Student: The target is H/ACA ribonucleoprotein complex subunit 2: MGKPKDSKKEKKVKSSKTEKVVKVEKTEDKDDAEFDYDSLLCRANEIAFPMASKDLTKKVLKITKKAAKSKQVRRGVKEVAKALRKNESGIVIIAGDISPLDVICHVPIMCEEKNIPYCYVPSKEQLGAAGNTKRPTSCVLVKTHADYESAYNKLNTEVGALEVPNVA

The starting minibinder is: NEEARRYKRFLLRNFRYWPKNKYPGDDKEFLEELYRRYKREFERSELETLKGLVRLLERFIEEFKEEVRRYNQ

Backbone model:
């Protein structure tokens, strides 16, 4: 009789999400990039919520790259805030390692006010690279385009399903 | 003042959410009461104080962790 492999995992763990991203046989060939998500996550702010999982981080960075090629990206706090005030729609992605926080703290609040799906990713350098820039990027707004509309719609739903902090 | 309102909302939403995520097995009533205490402090604070709290939020989170530790002793 097999016993559960409990014995070594003595502690209740939750220390990180147990996350075995489903390694379903990936039939998509472009999904090979690997990065040290856990290392980057350690540098991110603990209150960067909702933080994208490793898999979701790959997806949002991939769509950001596609949007940058189609010129459908707003980059940086000023451009993103302006787009939100003008009621542009999209998906907002915020770097979780920006300091000090007061320079960016209004962005998630504005997204909540405008019902725009948003999430954090661990690294401003990864976000910058996805947006086709050599500089770290604090946040982006990704807009849809015919070239990737199907992927965008799925991602919009997935990001919108993330639990957003509730102050009520 | 609209600016102060956004700083307050940012602080409150993170302190409402973060403790539940960080301490899922802890006493929910204690964590709720601690949240209400910080909420009262934020509501009484002036704009410049709120800006300072956001700038030093990591330090503020460490104080919150210390309160939880004292409670669990």
């Amino acid at each position: 009789m097999g016993k559960p492999k409990d014995s070594k995992k003595e502690k209740k763990v939750k220390s990180s999400k147990t996350e075995k991203v489903v390694k379903v046989e990936k039939t998509e060939d472009k999904d090979d990039a690997e990065f040290d998500y856990d290392s980057l996550l350690c540098r991110a702010n603990e209150i960067a919520f909702p933080m994208a999982s490793k898999d979701l981080t790959k997806k949002v960075l991939k769509i950001t790259k596609k949007a940058a090629k189609s010129k459908q990206v707003r980059r940086g706090v000023k451009e993103v805030a302006k787009a939100l005030r003008k009621n542009e729609s999209g998906i907002v992605i915020i770097a979780g390692d920006i300091s000090p926080l007061d320079v960016i703290c209004h962005v998630p609040i504005m997204c909540e006010e405008k019902n725009i799906p948003y999430c954090y990713v661990p690294s401003k350098e990864q976000l910058g690279a996805a947006g086709n820039t050599k500089r770290p990027t604090s946040c982006v707004l990704v807009k849809t385009h015919a070239d990737y509309e199907s992927a965008y719609n799925k991602l919009n739903t997935e990001v919108g399903a993330l639990e957003v902090p509730n102050v009520a | 003042n609209e600016e102060a309102r956004r700083y307050k909302r940012f602080l409150l939403r993170n302190f409402r959410y973060w403790p539940k995520n960080k301490y899922p097995g802890d006493d929910k009533e204690f964590l709720e009461e601690l949240y209400r205490r910080y909420k009262r402090e934020f509501e009484r604070s002036e704009l410049e104080t709120l800006k300072g709290l956001v700038r030093l939020l990591e330090r503020f989170i460490e104080e919150f962790k210390e309160e939880v530790r004292r409670y669990n002793q």

Where do they meet?

Tutor: Binder helices 1 and 3 cover a hydrophobic target patch that includes Ile47, Phe49, Leu101, Pro108 and Ile109, bordered by acidic Glu46, Asp102, Glu112 and Glu113. Every structure and outcome here is computed rather than measured.

Student: The opening round is R9H+R13T. Both binder arginines form salt bridges with target Glu112; Arg9 also touches target Ile109, and Arg13 target Tyr118 and Pro165. Does this make a better or a worse binder?

Tutor: A worse one, by prediction, with no reliable placement. Losing both positive charges beside an acidic patch is the likely cost.

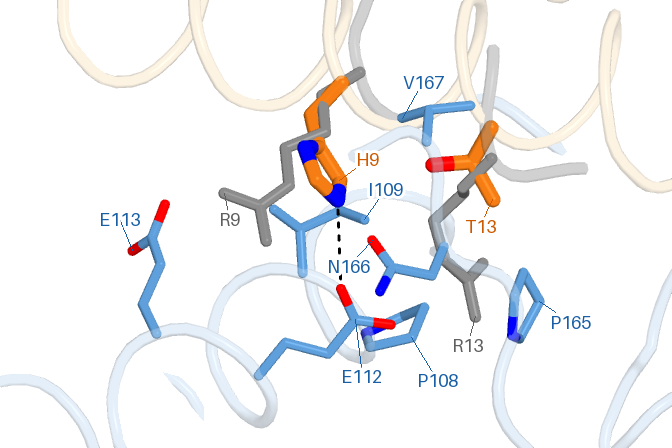
R9H+R13T near target Ile109, Glu112 and Pro165, with old side chains gray, new ones orange and target residues blue. The close-ups each come from a single predicted structure, whose polar contacts are dashed; the text counts only contacts that most of the models share.

Student: Binder Tyr17 rests against target Phe49 and Pro165. Is Y17M neutral for binding?

Tutor: Yes, predicted neutral, so the starting design remains the incumbent. Methionine keeps both contacts, suggesting that they don't require an aromatic ring.

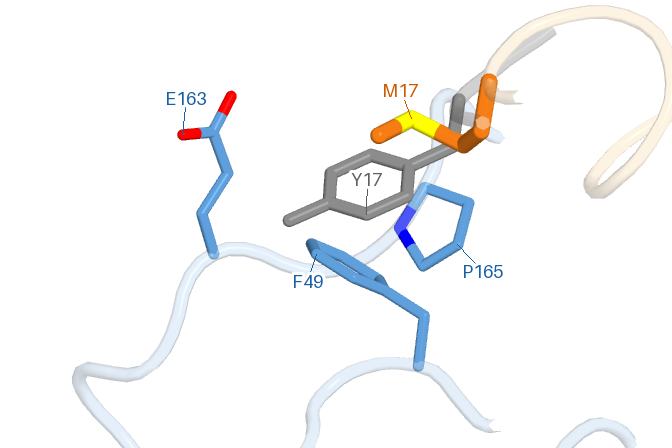
Y17M beside target Phe49 and Pro165.

Student: Y17T+E58Y replaces that tyrosine and binder Glu58, which hydrogen-bonds to target Asn45. Better, worse or tie?

Tutor: Worse, as modelled, with no clear pose. Threonine may be too short, or the glutamate may be missed.

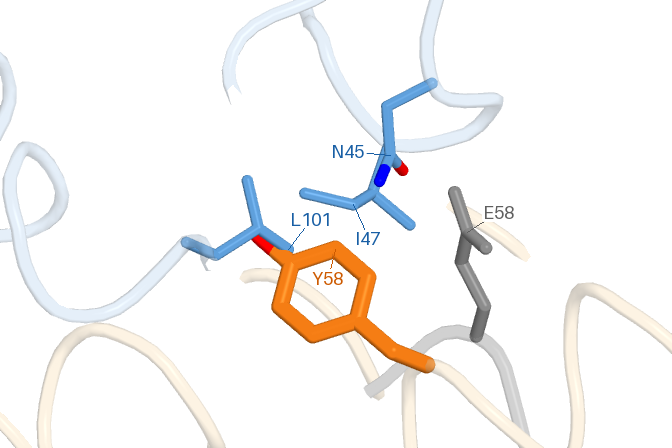
E58Y overlaid on the earlier pose, near target Asn45 and Leu101.

Student: Binder Val54 touches target Leu101, Asp102 and Cys105. Does V54S help or hurt?

Tutor: It is predicted to help, and becomes the incumbent. Serine keeps the first two contacts while the binder shifts. Binder Asn14 gains a hydrogen bond to target Ile47's backbone and binder Leu50 reaches target His106, though a salt bridge to target Glu113 is lost. A smaller side chain may let the helices settle differently.

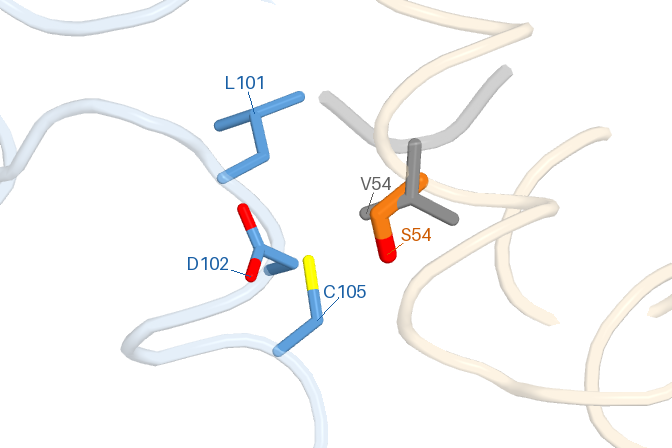
V54S beside target Leu101, Asp102 and Cys105.

Student: Binder Tyr17 touches target Phe49 and Pro165, binder Trp18 meets target Glu46, and binder Glu29, on helix 2, has no lasting contact. Is Y17R+W18F+E29R neutral?

Tutor: No, it is predicted to be very detrimental. No dependable pose emerges to show which edit is responsible.

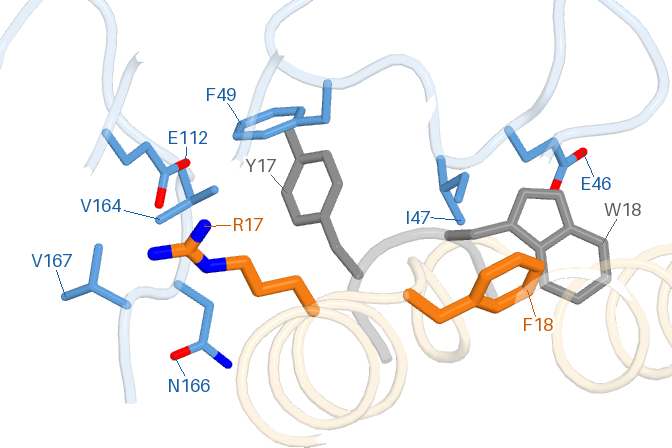
Y17R+W18F near target Glu46, Ile47 and Phe49.

Student: Binder Ser54 lies against target Leu101 and Asp102. Tag S54K as better, worse or tie.

Tutor: Far worse in the prediction, with no convincing placement. Lysine could in principle pair with the aspartate, but is probably too large here.

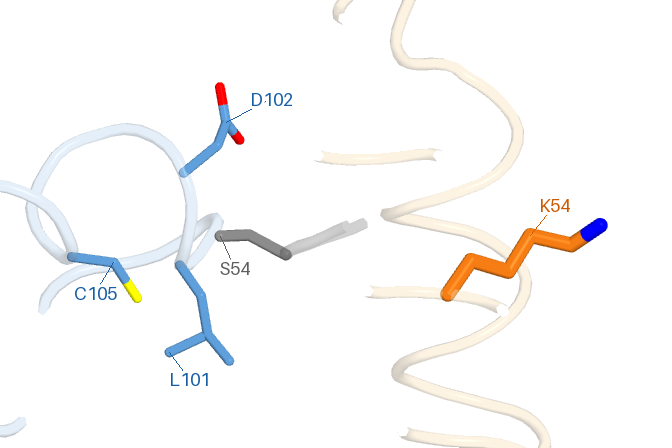
S54K overlaid on the earlier pose, beside target Leu101 and Asp102.

Student: Binder Phe10 covers target Pro108, Ile109 and Glu112, and binder Tyr17 still meets target Phe49 and Pro165. Binder Glu58 now hydrogen-bonds to target Leu101's backbone, near Asp102. Does F10Y+Y17F+E58R improve or weaken binding?

Tutor: It greatly weakens predicted binding, leaving the pose uncertain. Arginine removes a like-charge pairing but cannot accept a hydrogen bond as glutamate does, and a hydroxyl at 10 may be costly to bury.

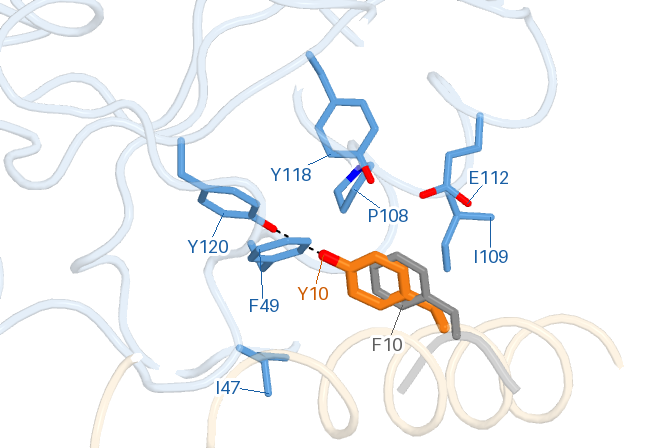
F10Y near target Pro108, Ile109 and Glu112.

Student: F10I+Y35W+K39I changes that same phenylalanine and two helix 2 residues without stable target contacts. Is it neutral?

Tutor: No, the computed effect is detrimental. Binder Ile10 holds only target Ile109, binder Trp35 grazes target Glu46, and position 39 stays uninvolved. The ring's broader coverage is probably missed.

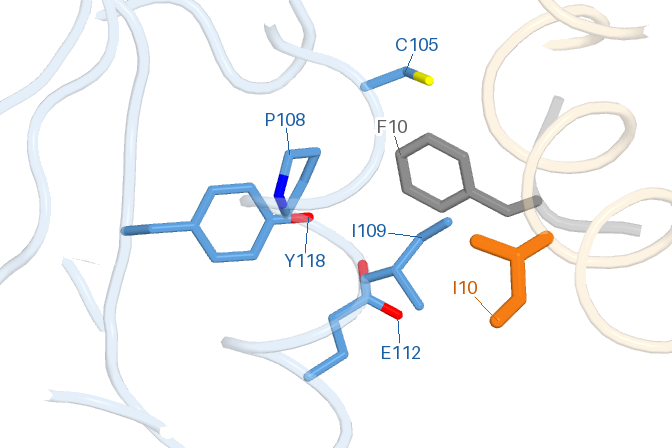
F10I beside target Pro108 and Ile109.

Student: Y17R+W18Y replaces the binder's Tyr17, on target Phe49 and Pro165, and its Trp18, on target Glu46. Better, worse or tie?

Tutor: Far worse, by prediction, with no settled pose. Changing both neighboring aromatics may disturb packing in this incumbent.

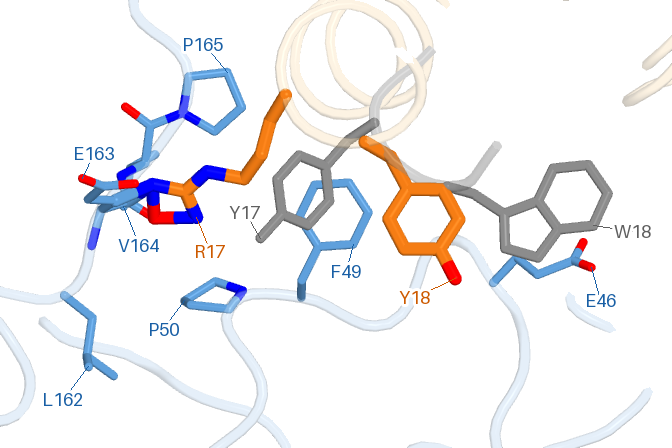
Y17R+W18Y near target Glu46, Phe49 and Pro165.

Student: Binder Leu12 has no steady partner, binder Arg16 touches target Val167, and binder Ile61 touches target Glu46. Does L12R+R16T+I61K make a better or a worse binder?

Tutor: A much worse one, as modelled. Lost packing at 16 or 61 could matter, but there is no trustworthy pose to explain it.

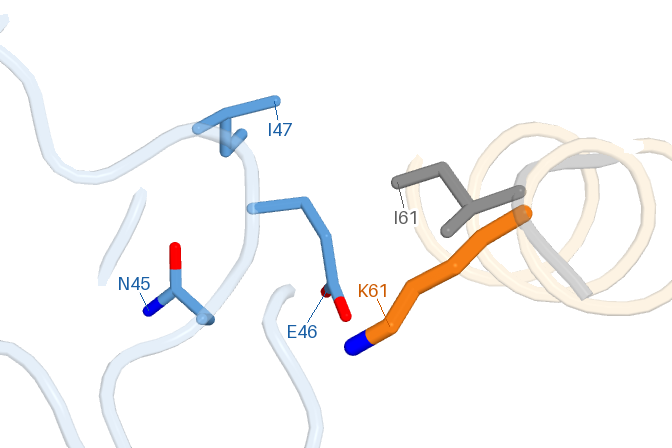
I61K overlaid on the earlier pose, near target Glu46 and Ile47.

Student: The binder's own Leu47 sits in a loop, without lasting target contact. Is L47K neutral?

Tutor: Yes, neutral in the prediction, and it isn't kept. Lysine finds no partner either, which probably explains the tolerance.

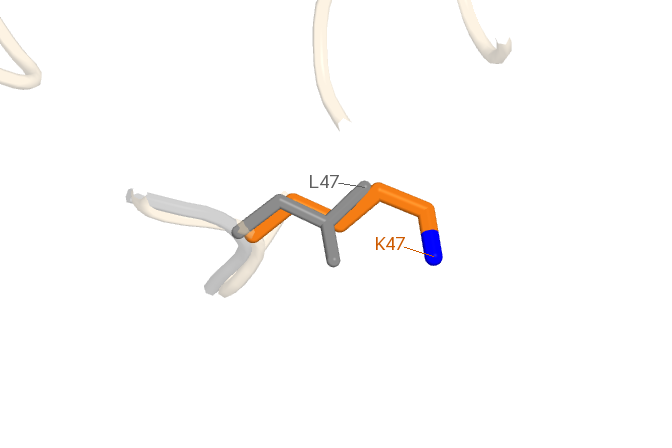
L47K, with no target residue close enough to draw.

Student: R16K+L57H+E58L alters the binder's contacts with target Val167, Ile47, and Pro100 and Leu101, respectively. Which tag fits?

Tutor: Far worse, computationally, and the binder has no assured position. Leucine cannot make the glutamate's hydrogen bond, and histidine may be too polar beside target Ile47.

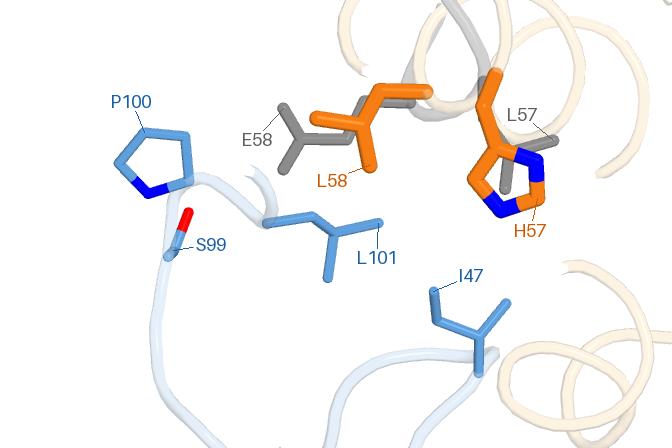
L57H+E58L overlaid on the earlier pose, near target Ile47, Pro100 and Leu101.

Student: Binder Trp18 meets target Glu46, binder Ser54 meets target Leu101 and Asp102, and binder Leu57 meets target Ile47. Does W18Y+S54A+L57V help or hurt?

Tutor: It helps predicted binding, and all three edits enter the incumbent. Binder Tyr18 and Ala54 keep their predecessors' partners, while Val57 only brushes target Ile47. Alanine stays small and favors helices more than serine does, which may contribute, but the contacts don't explain the gain.

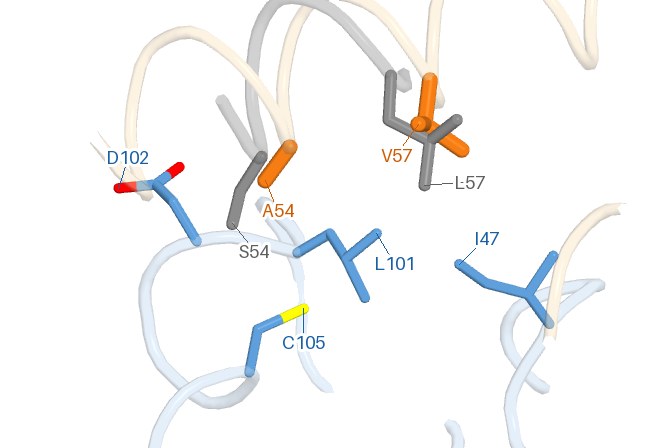
S54A+L57V near target Ile47, Leu101 and Asp102.

Student: Binder Tyr17 still lies on target Phe49 and Pro165, and binder Pro19 has no regular contact. Is Y17R+P19I neutral?

Tutor: No, it is predicted to be beneficial, giving a new incumbent. Binder Arg17 keeps target Phe49, which binder Tyr18 now reaches too, while Ile19 gains no partner. Removing proline may regularize helix 1, though neither edit is isolated. Arg17 with Tyr18 fares badly in the earlier round, so the surrounding sequence appears to matter.

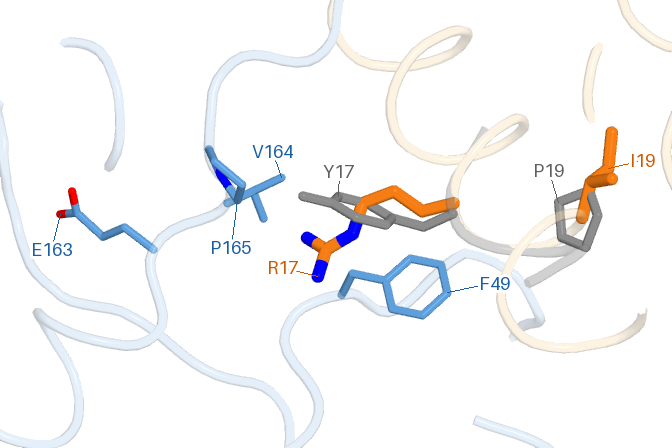
Y17R+P19I near target Phe49 and Pro165.

Student: Binder Tyr7 touches target Ile109, binder Phe10 spans target Pro108, Ile109 and Glu112, and binder Leu11 skims target Ile47. Tag Y7A+F10A+L11M as better, worse or tie.

Tutor: Far worse, as computed. The binder moves, both alanines scarcely reach target Ile109, and the methionine meets target Cys105. Removing two rings probably leaves the hydrophobic patch poorly covered.

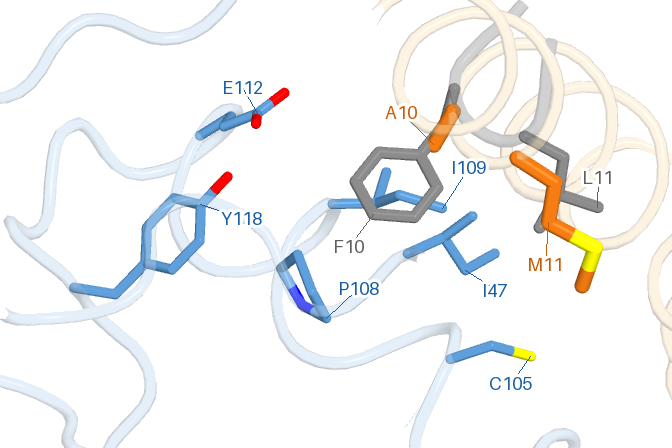
F10A+L11M near target Cys105, Pro108 and Ile109.

Student: Binder Glu58 lies against target Leu101 and hydrogen-bonds to its backbone. Does E58M make a better or a worse binder?

Tutor: A far worse one, by prediction, without a reliable pose. Methionine offers similar reach but no carboxylate, so this single edit suggests that the hydrogen bond matters.

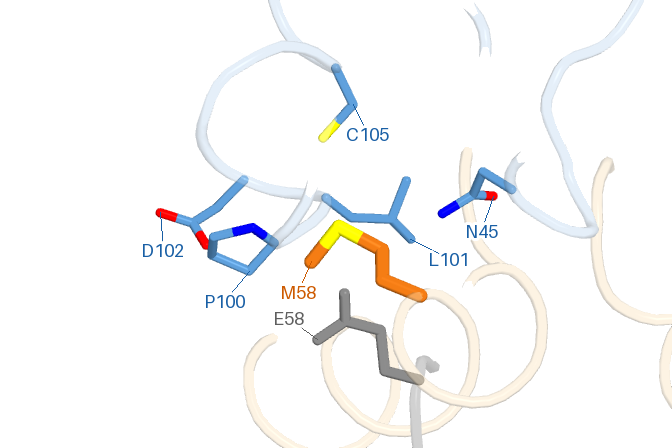
E58M overlaid on the earlier pose, near target Pro100 and Leu101.

Student: Is E58Y, at that same contact with target Leu101, neutral?

Tutor: No, it is modelled as strongly detrimental, again with uncertain placement. Tyrosine can hydrogen-bond, but its bulky ring probably cannot reproduce glutamate's geometry.

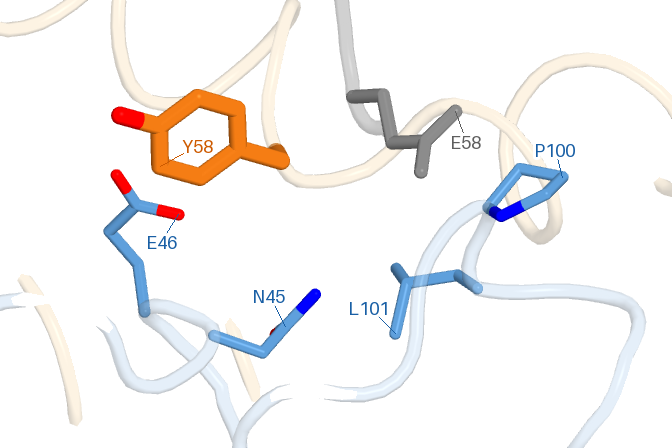
E58Y overlaid on the earlier pose, near target Asn45, Pro100 and Leu101.

Student: F10V+A54E+E58I replaces that glutamate, the binder's ring over target Pro108, Ile109 and Glu112, and its alanine against target Leu101 and Asp102. Better, worse or tie?

Tutor: Far worse in the prediction, with no clear docking position. Reduced packing at 10, a larger acid beside target Asp102 and the missing hydrogen bond could each contribute.

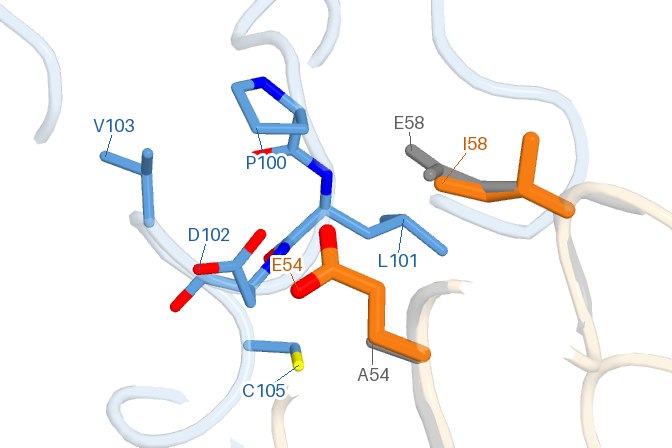
A54E+E58I overlaid on the earlier pose, near target Leu101 and Asp102.

Student: Which design is best overall?

Tutor: The incumbent with Y17R+W18Y+P19I+V54A+L57V, predicted to be far better than the start and modelled with a confident interface: NEEARRYKRFLLRNFRRYIKNKYPGDDKEFLEELYRRYKREFERSELETLKGLARLVERFIEEFKEEVRRYNQ

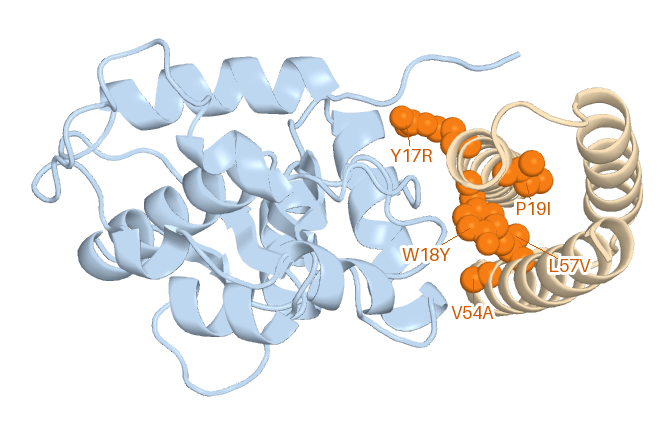
The final complex, with the target pale blue, the binder pale orange and side chains that differ from the start as orange spheres.

Student: What does this target want from a binder?

Tutor: The predictions favor hydrophobic packing bordered by salt bridges. On the binder, that means Tyr7 and Phe10 over target Ile109, and Asn14, Arg17 and Tyr18 around target Phe49. Binder Arg6, Arg13 and Lys65 pair with target Glu113, Glu112 and Glu46, respectively. On helix 3, they favor a small residue at 54, alanine or serine, and glutamate at 58 to bond with target Leu101's backbone.

They disfavor long, charged side chains at 54, replacing Glu58, shrinking Phe10 and removing Arg9 and Arg13 together. Single edits support the preferences at 54 and 58, while the others rest on combined edits or modelled contacts. Binder positions 17 and 18 appear to depend on context, so they are best judged together with their neighbors.